Target, a bacterial nucleotidyltransferase domain-containing protein: MTTTAHNSQFSLPVEAVAQIQHILATHANIDKALLYGSRAMGTHRPGSDIDLTLIGNIPDDEVQQLIQELEETPLPYKFDVSCMSDIDNASLIDHIQRRGIVFYEK

Starting nanobody binder, numbered sequentially along its chain: QVQLVETGGGLVQAGGSLRLSCATSGFIKNVVFMGWYRQAPGKERELVASISDRGRIAYADSVKGRFTISRDNAKNTISLEMNSLKPDDTAVYYCNIFVAGSGYEENWGQGTQVTVSS

Predicted complex (target, then binder):
Amino acid sequence: MTTTAHNSQFSLPVEAVAQIQHILATHANIDKALLYGSRAMGTHRPGSDIDLTLIGNIPDDEVQQLIQELEETPLPYKFDVSCMSDIDNASLIDHIQRRGIVFYEK
Amino acid sequence: QVQLVETGGGLVQAGGSLRLSCATSGFIKNVVFMGWYRQAPGKERELVASISDRGRIAYADSVKGRFTISRDNAKNTISLEMNSLKPDDTAVYYCNIFVAGSGYEENWGQGTQVTVSS
């Protein structure tokens, strides 16, 4: 029998947060990851994506490697991962600035 | 400590042009993007244009084709060329810088007023 603690800031179980943060920490090029979207706003539904945007000088192939590592976890989530510096949608940038929260910081 | 100073605002007739500049004081490291926001009376501040450290440019739909953002890489300064101005463009315009390595905090200037008369 397992009691799962919940991190209300990120709208995720504490163990899920820890596992995701641990994977991020293995990538020295990632300075910060911001959580945005429904989980950052507390409006998520079961099955909602985990929306992350990365800050740092991160090569494209390393972003793809990170996505693969996250998807290989037993966690029951889909991940949407981008680099902040590559976003060219003004509404999305504005949303991240208003509602994004620091999920991971090196 | 970084200070941002916007210049170039003023009064202009509809159809006219203005060029805004954003100057920084102090050393800025790890800039992720720089941008222009505006706030009209009674409205929330909105992103108008941004340019990232990788050269990605974003514009609000309301200004596409009329406004052009540019960056002077040597000075870490940005400009906003505003053409075909409309009364709806009337607002205080703010420069903003987002840097890596600091908390999730924004660096804002004091703003410059742009007024477009009909």

None of these binders has been made or assayed, so all structures and binding outcomes are predictions.

Problem. How does the starting binder fare with Ser52→Asp/Tyr104→Gln, in CDR2 and CDR3?

Solution. It is far less likely to bind, by the model, and the start remains the running best. Ser52 hydrogen-bonds to the target's Ser85 backbone, and Tyr104 rests on target Gln97. The variant has no reliable placement, and either substitution could be responsible.

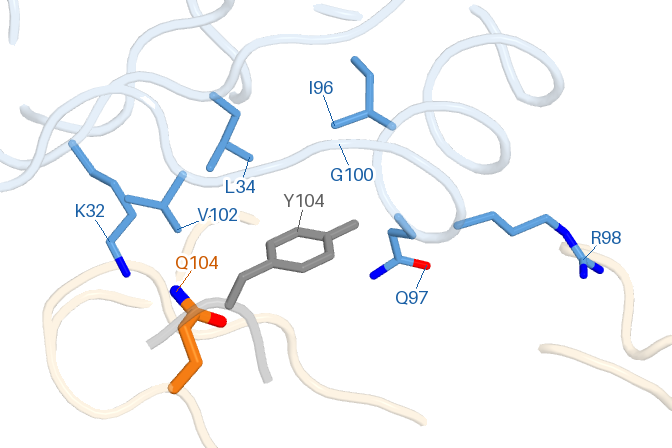
Tyr104→Gln is overlaid on the earlier pose near target Gln97 and Arg98, with the old side chain gray, the new orange and the target blue. Each close-up shows one of several predicted models, with close polar atoms joined by dashes; the discussion ignores those that don't recur across predictions.

Problem. What does Ser52→Met/Glu106→Pro do?

Solution. The model finds binding less likely, so both are dropped. Met52 touches target Met84, Ser85 and Ile93 but loses serine's hydrogen bond, while Pro106 only grazes target Gln97. The binder's Asp53 and Arg54 also lose contacts, suggesting that methionine's bulk displaces CDR2.

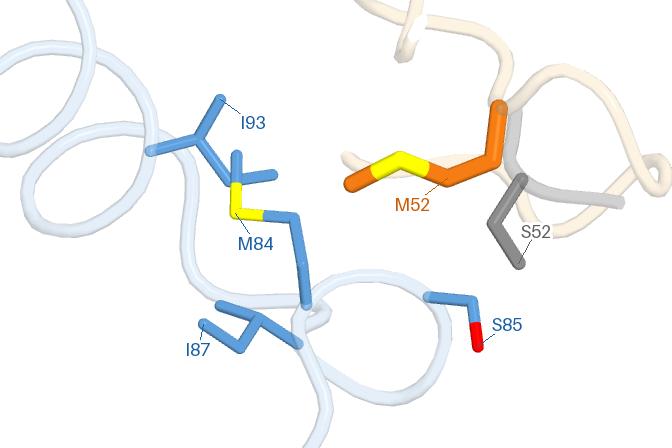
Ser52→Met is shown with target Met84, Ser85 and Ile93.

Problem. What follows from Arg56→His in CDR2?

Solution. Predicted binding becomes less likely, and arginine stays. Its salt bridge to target Asp86 gives way to a hydrogen bond. The shorter, mostly neutral histidine may suit this acidic spot less well, even though framework Tyr37 gains packing on target Gln97.

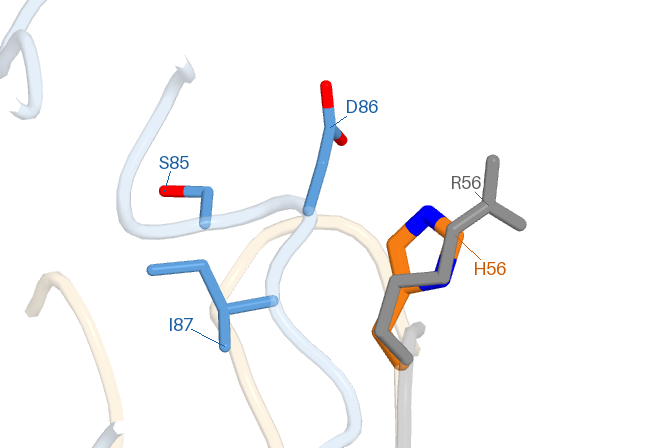
Arg56→His appears beside target Asp86.

Problem. How does Ile57→Gln/Tyr59→Phe, both in CDR2, compare?

Solution. The modelled chance of binding is about the same, and neither is kept. Before and after, these positions only brush target Asp88 and Ala90 respectively, which may explain why their polarity matters little.

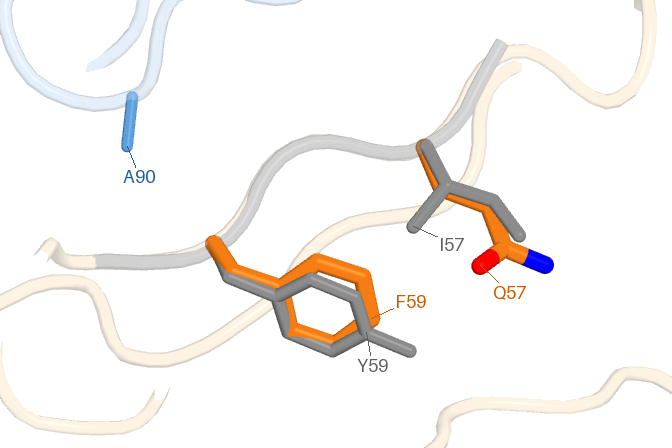
Ile57→Gln/Tyr59→Phe is drawn with target Ala90.

Problem. What comes of Ser50→Met/Arg54→Tyr/Gly101→Glu/Tyr104→Ile, across CDR2 and CDR3?

Solution. Binding is far less likely in the model, and the set is discarded. Arg54 normally forms a salt bridge with target Asp86, which tyrosine cannot, while Ser50 and Gly101 skim target Ile93 and Lys32. With no dependable pose, the cause cannot be singled out.

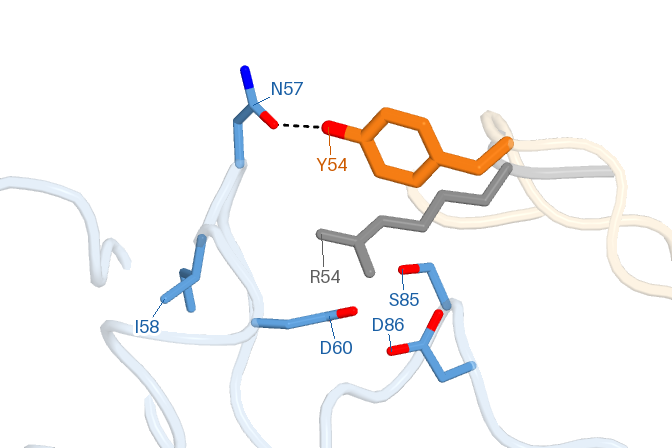
Arg54→Tyr is shown near target Ile58, Ser85 and Asp86.

Problem. What is the effect of Phe33→Ile in CDR1?

Solution. The model rates this design more likely to bind, making it the running best. Both side chains pack against target Met84 and Ile93. The smaller, branched isoleucine may fit this hydrophobic patch better, though the unchanged contacts do not establish why.

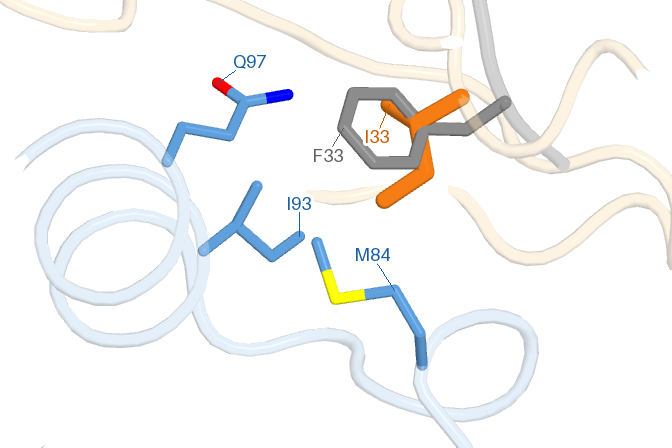
Phe33→Ile is drawn with target Met84, Ile93 and Gln97.

Problem. With Ile33 in place, what does Arg56→Lys/Ile57→Leu do?

Solution. By the model, binding is more likely, and both join the running best. Lys56 lacks arginine's salt bridge but lies against target Asp88 as well as Asp86, while position 57 still just brushes Asp88. A flexible positive chain may suit this acidic pair, though neither substitution is tried alone.

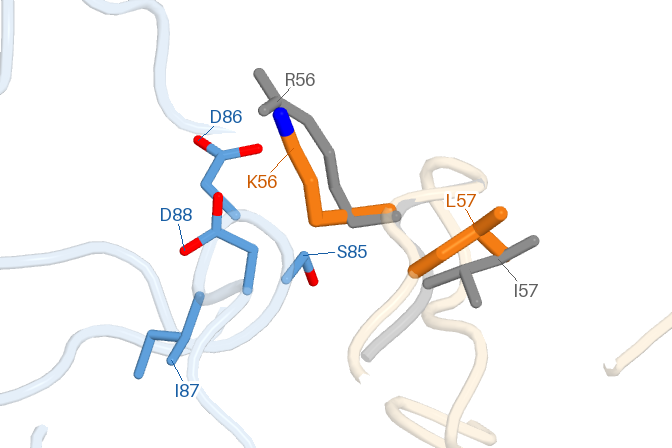
Arg56→Lys/Ile57→Leu appears with target Asp86 and Asp88.

Problem. How does the running best respond to Ala58→Thr in CDR2?

Solution. It becomes far less likely to bind, the model predicts, so alanine stays. Ala58 nestles against target Asp88 and Ala90, whereas the threonine variant finds no convincing pose. There is probably little room beyond a methyl group.

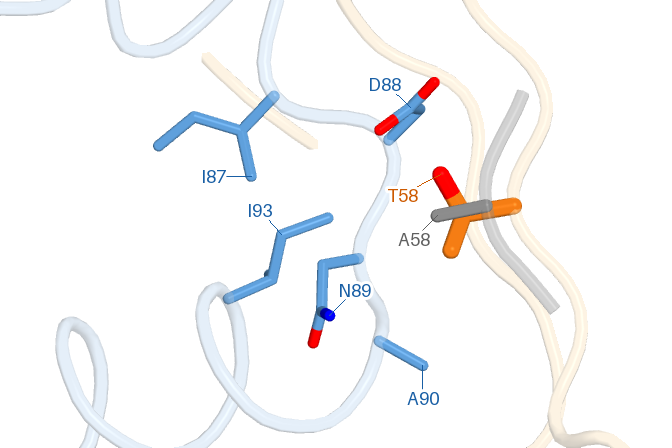
Ala58→Thr is shown beside target Asp88 and Ala90.

Problem. What about Ser52→Glu/Leu57→Gly/Tyr59→Trp/Phe98→Tyr?

Solution. The predicted likelihood of binding falls sharply, and none is retained. Phe98, in CDR3, packs on target Leu34, Met84 and Gln97, a largely nonpolar setting that may not suit a hydroxyl. Glutamate could also crowd Ser52's site, but the variant's placement is too uncertain to tell.

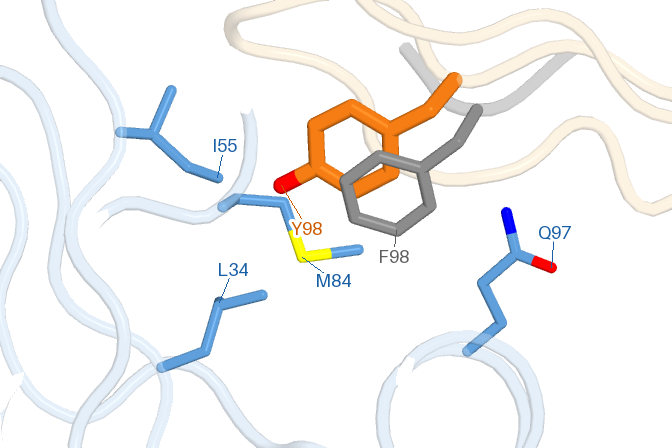
Phe98→Tyr is overlaid on the earlier pose near target Leu34, Met84 and Gln97.

Problem. What does Asp53→Glu in CDR2 change?

Solution. The design is about as likely to bind, by the model, and aspartate stays. Glutamate preserves the hydrogen bond to target Ser85 and adds packing there. Either acid seems able to do the job.

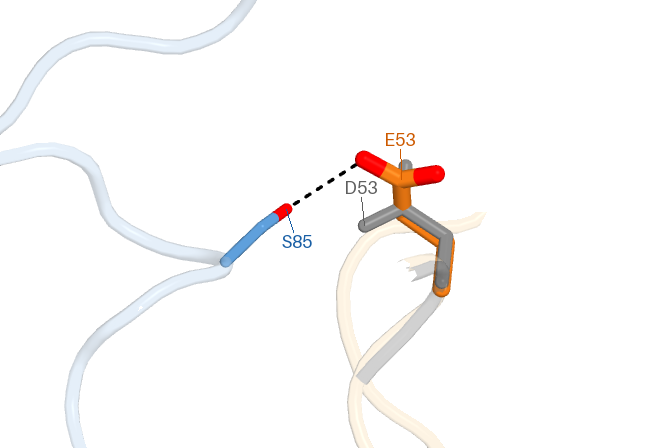
Asp53→Glu is drawn with target Ser85.

Problem. How does Asp53→Tyr/Ala58→Leu/Phe98→Leu/Tyr104→Asp fare?

Solution. The model makes binding far less likely, and the running best stands. The substitutions replace a hydrogen-bond partner of target Ser85, enlarge Ala58 and remove aromatic rings that touch target Gln97. No trustworthy pose emerges. Crowding at position 58 would fit the threonine result, but the others may contribute.

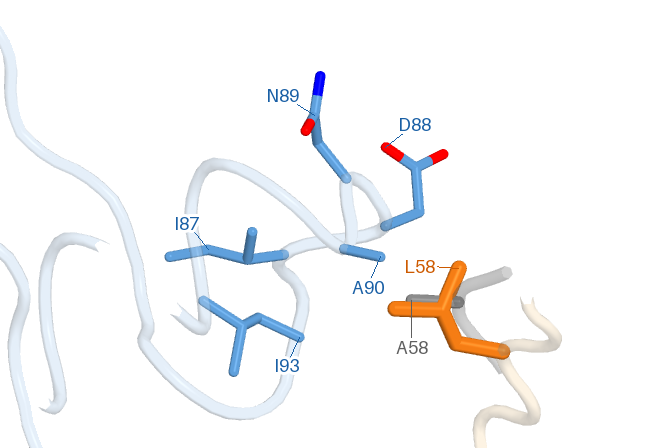
Ala58→Leu appears near target Asp88, Ala90 and Ile93.

Problem. What results from Asp53→Lys/Ala58→His?

Solution. This pair is far less likely to bind in the model and is set aside. Lysine reverses the charge beside target Ser85, and histidine puts a ring where alanine meets target Asp88 and Ala90. Either could account for the lack of a settled pose.

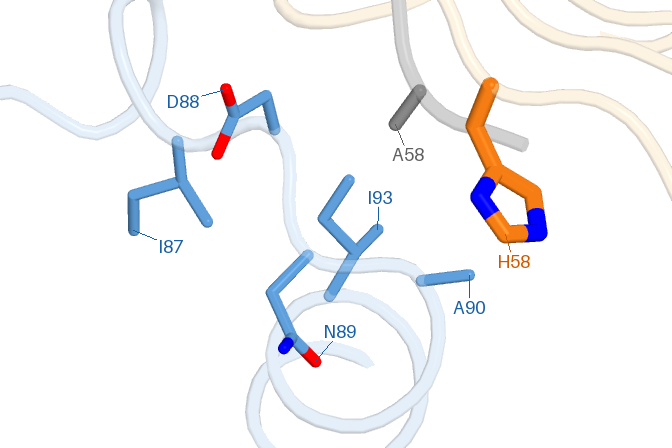
Ala58→His is shown with target Asp88 and Ala90.

Problem. How does this step, Ser52→Gly/Asp53→Pro, turn out?

Solution. Binding is predicted to be less likely, so neither carries forward. Both hydrogen bonds to target Ser85 disappear: Gly52 hardly reaches it and Pro53 merely leans on it. The binder's Arg54 stops packing there too, suggesting that the polar pair holds CDR2 in place.

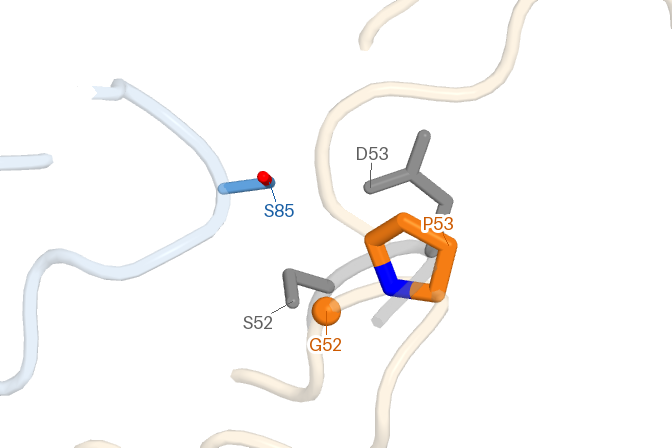
Ser52→Gly/Asp53→Pro is drawn beside target Ser85.

Problem. What happens with Ala58→Glu?

Solution. The modelled chance of binding drops steeply, and alanine is retained. The variant cannot be placed with confidence. Target Asp88 may repel glutamate, but excess size is the explanation that also fits threonine, leucine and histidine.

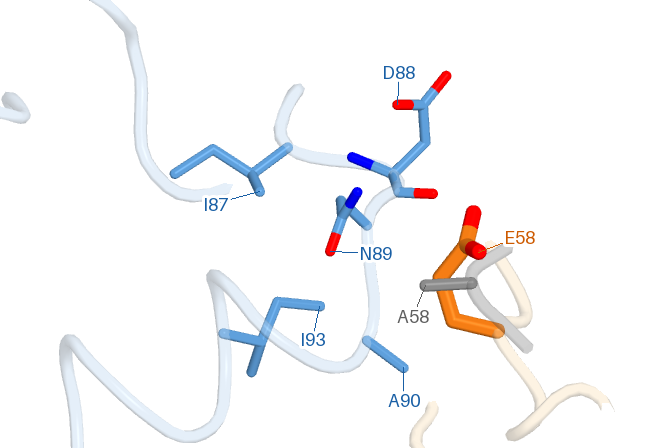
Ala58→Glu appears next to target Asp88 and Ala90.

Problem. What is the outcome of Ser52→Asn/Gly101→Met?

Solution. By the model, the design is far less likely to bind, and both are dropped. Larger side chains replace the serine bonded to target Ser85 and the glycine skimming target Lys32. Either might crowd its site, but no firm pose shows which.

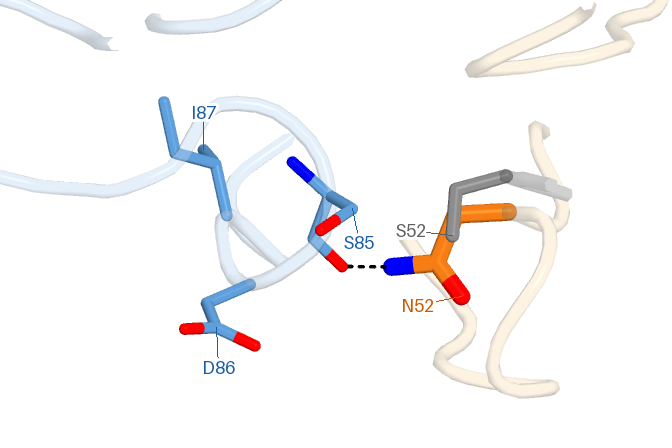
Ser52→Asn is shown with target Ser85, Asp86 and Ile87.

Problem. How does Arg54→Asn in CDR2 compare?

Solution. Predicted binding is essentially unchanged, and arginine stays. Its salt bridge to target Asp86 and hydrogen bond to the target's Ile58 backbone are exchanged for hydrogen bonds to Asp86 and the Ser85 backbone. Framework Leu47 also gains a backbone hydrogen bond with target Asp94. These bonds apparently make up for the lost charge.

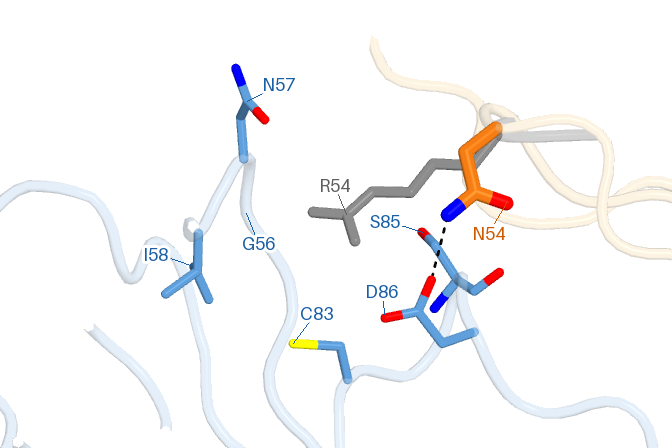
Arg54→Asn is drawn near target Ile58, Ser85 and Asp86.

Problem. What does Met34→Glu/Val99→Ser/Tyr104→Val/Glu106→Gln, across CDR1 and CDR3, do?

Solution. The model judges binding more likely, and this becomes the running best. Tyr104 lay on target Gln97 and Arg98, whereas Val104 packs on hydrophobic Leu34 and Val102. Gln106 hydrogen-bonds to the target's Gln97 backbone, where glutamate had no lasting contact. The binder's Ala100 gains packing on target Lys32, and its Gly103 backbone bonds to target Glu105. Binder positions 34 and 99 have no steady contact before or after. CDR3 seems to settle more closely, though no single substitution can take the credit.

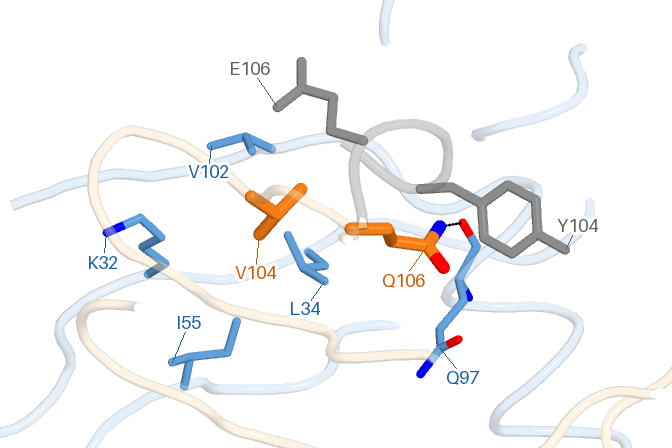
Tyr104→Val/Glu106→Gln is shown with target Leu34, Gln97 and Val102, the old binder overlaid on the new pose.

The best design overall carries Phe33→Ile/Met34→Glu/Arg56→Lys/Ile57→Leu/Val99→Ser/Tyr104→Val/Glu106→Gln. By the model, it has a confident interface and is far more likely to bind than the start.

Its sequence is: QVQLVETGGGLVQAGGSLRLSCATSGFIKNVVIEGWYRQAPGKERELVASISDRGKLAYADSVKGRFTISRDNAKNTISLEMNSLKPDDTAVYYCNIFSAGSGVEQNWGQGTQVTVSS

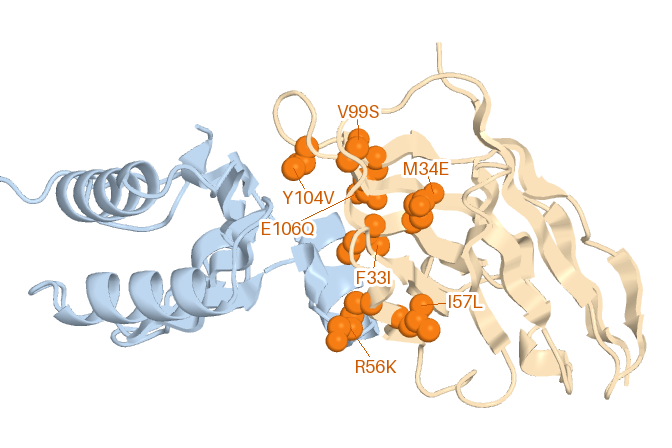
The final complex has the target in pale blue, the binder in pale orange and the side chains that differ from the start as orange spheres.

Against this target, the predictions favor nonpolar binder residues over Leu34, Met84, Ile93 and Val102: Val32, Ile33, Phe98 and Val104, with Ile33 the only gain isolated. Framework Tyr37, Arg45 and Leu47, never varied, hold the target helix around Asp94 and Gln97, joined by the amide of Gln106.

Around target Ser85, Asp86 and Asp88, they favor a polar CDR2: serine at 52, either acid at 53, arginine or asparagine at 54, and lysine at 56, tried only alongside Leu57. Positions 57 and 59 appear more forgiving.

Above all, the predictions argue against enlarging the binder's Ala58. They also disfavor histidine at 56 and replacing Ser52, although that serine is only ever changed together with other residues.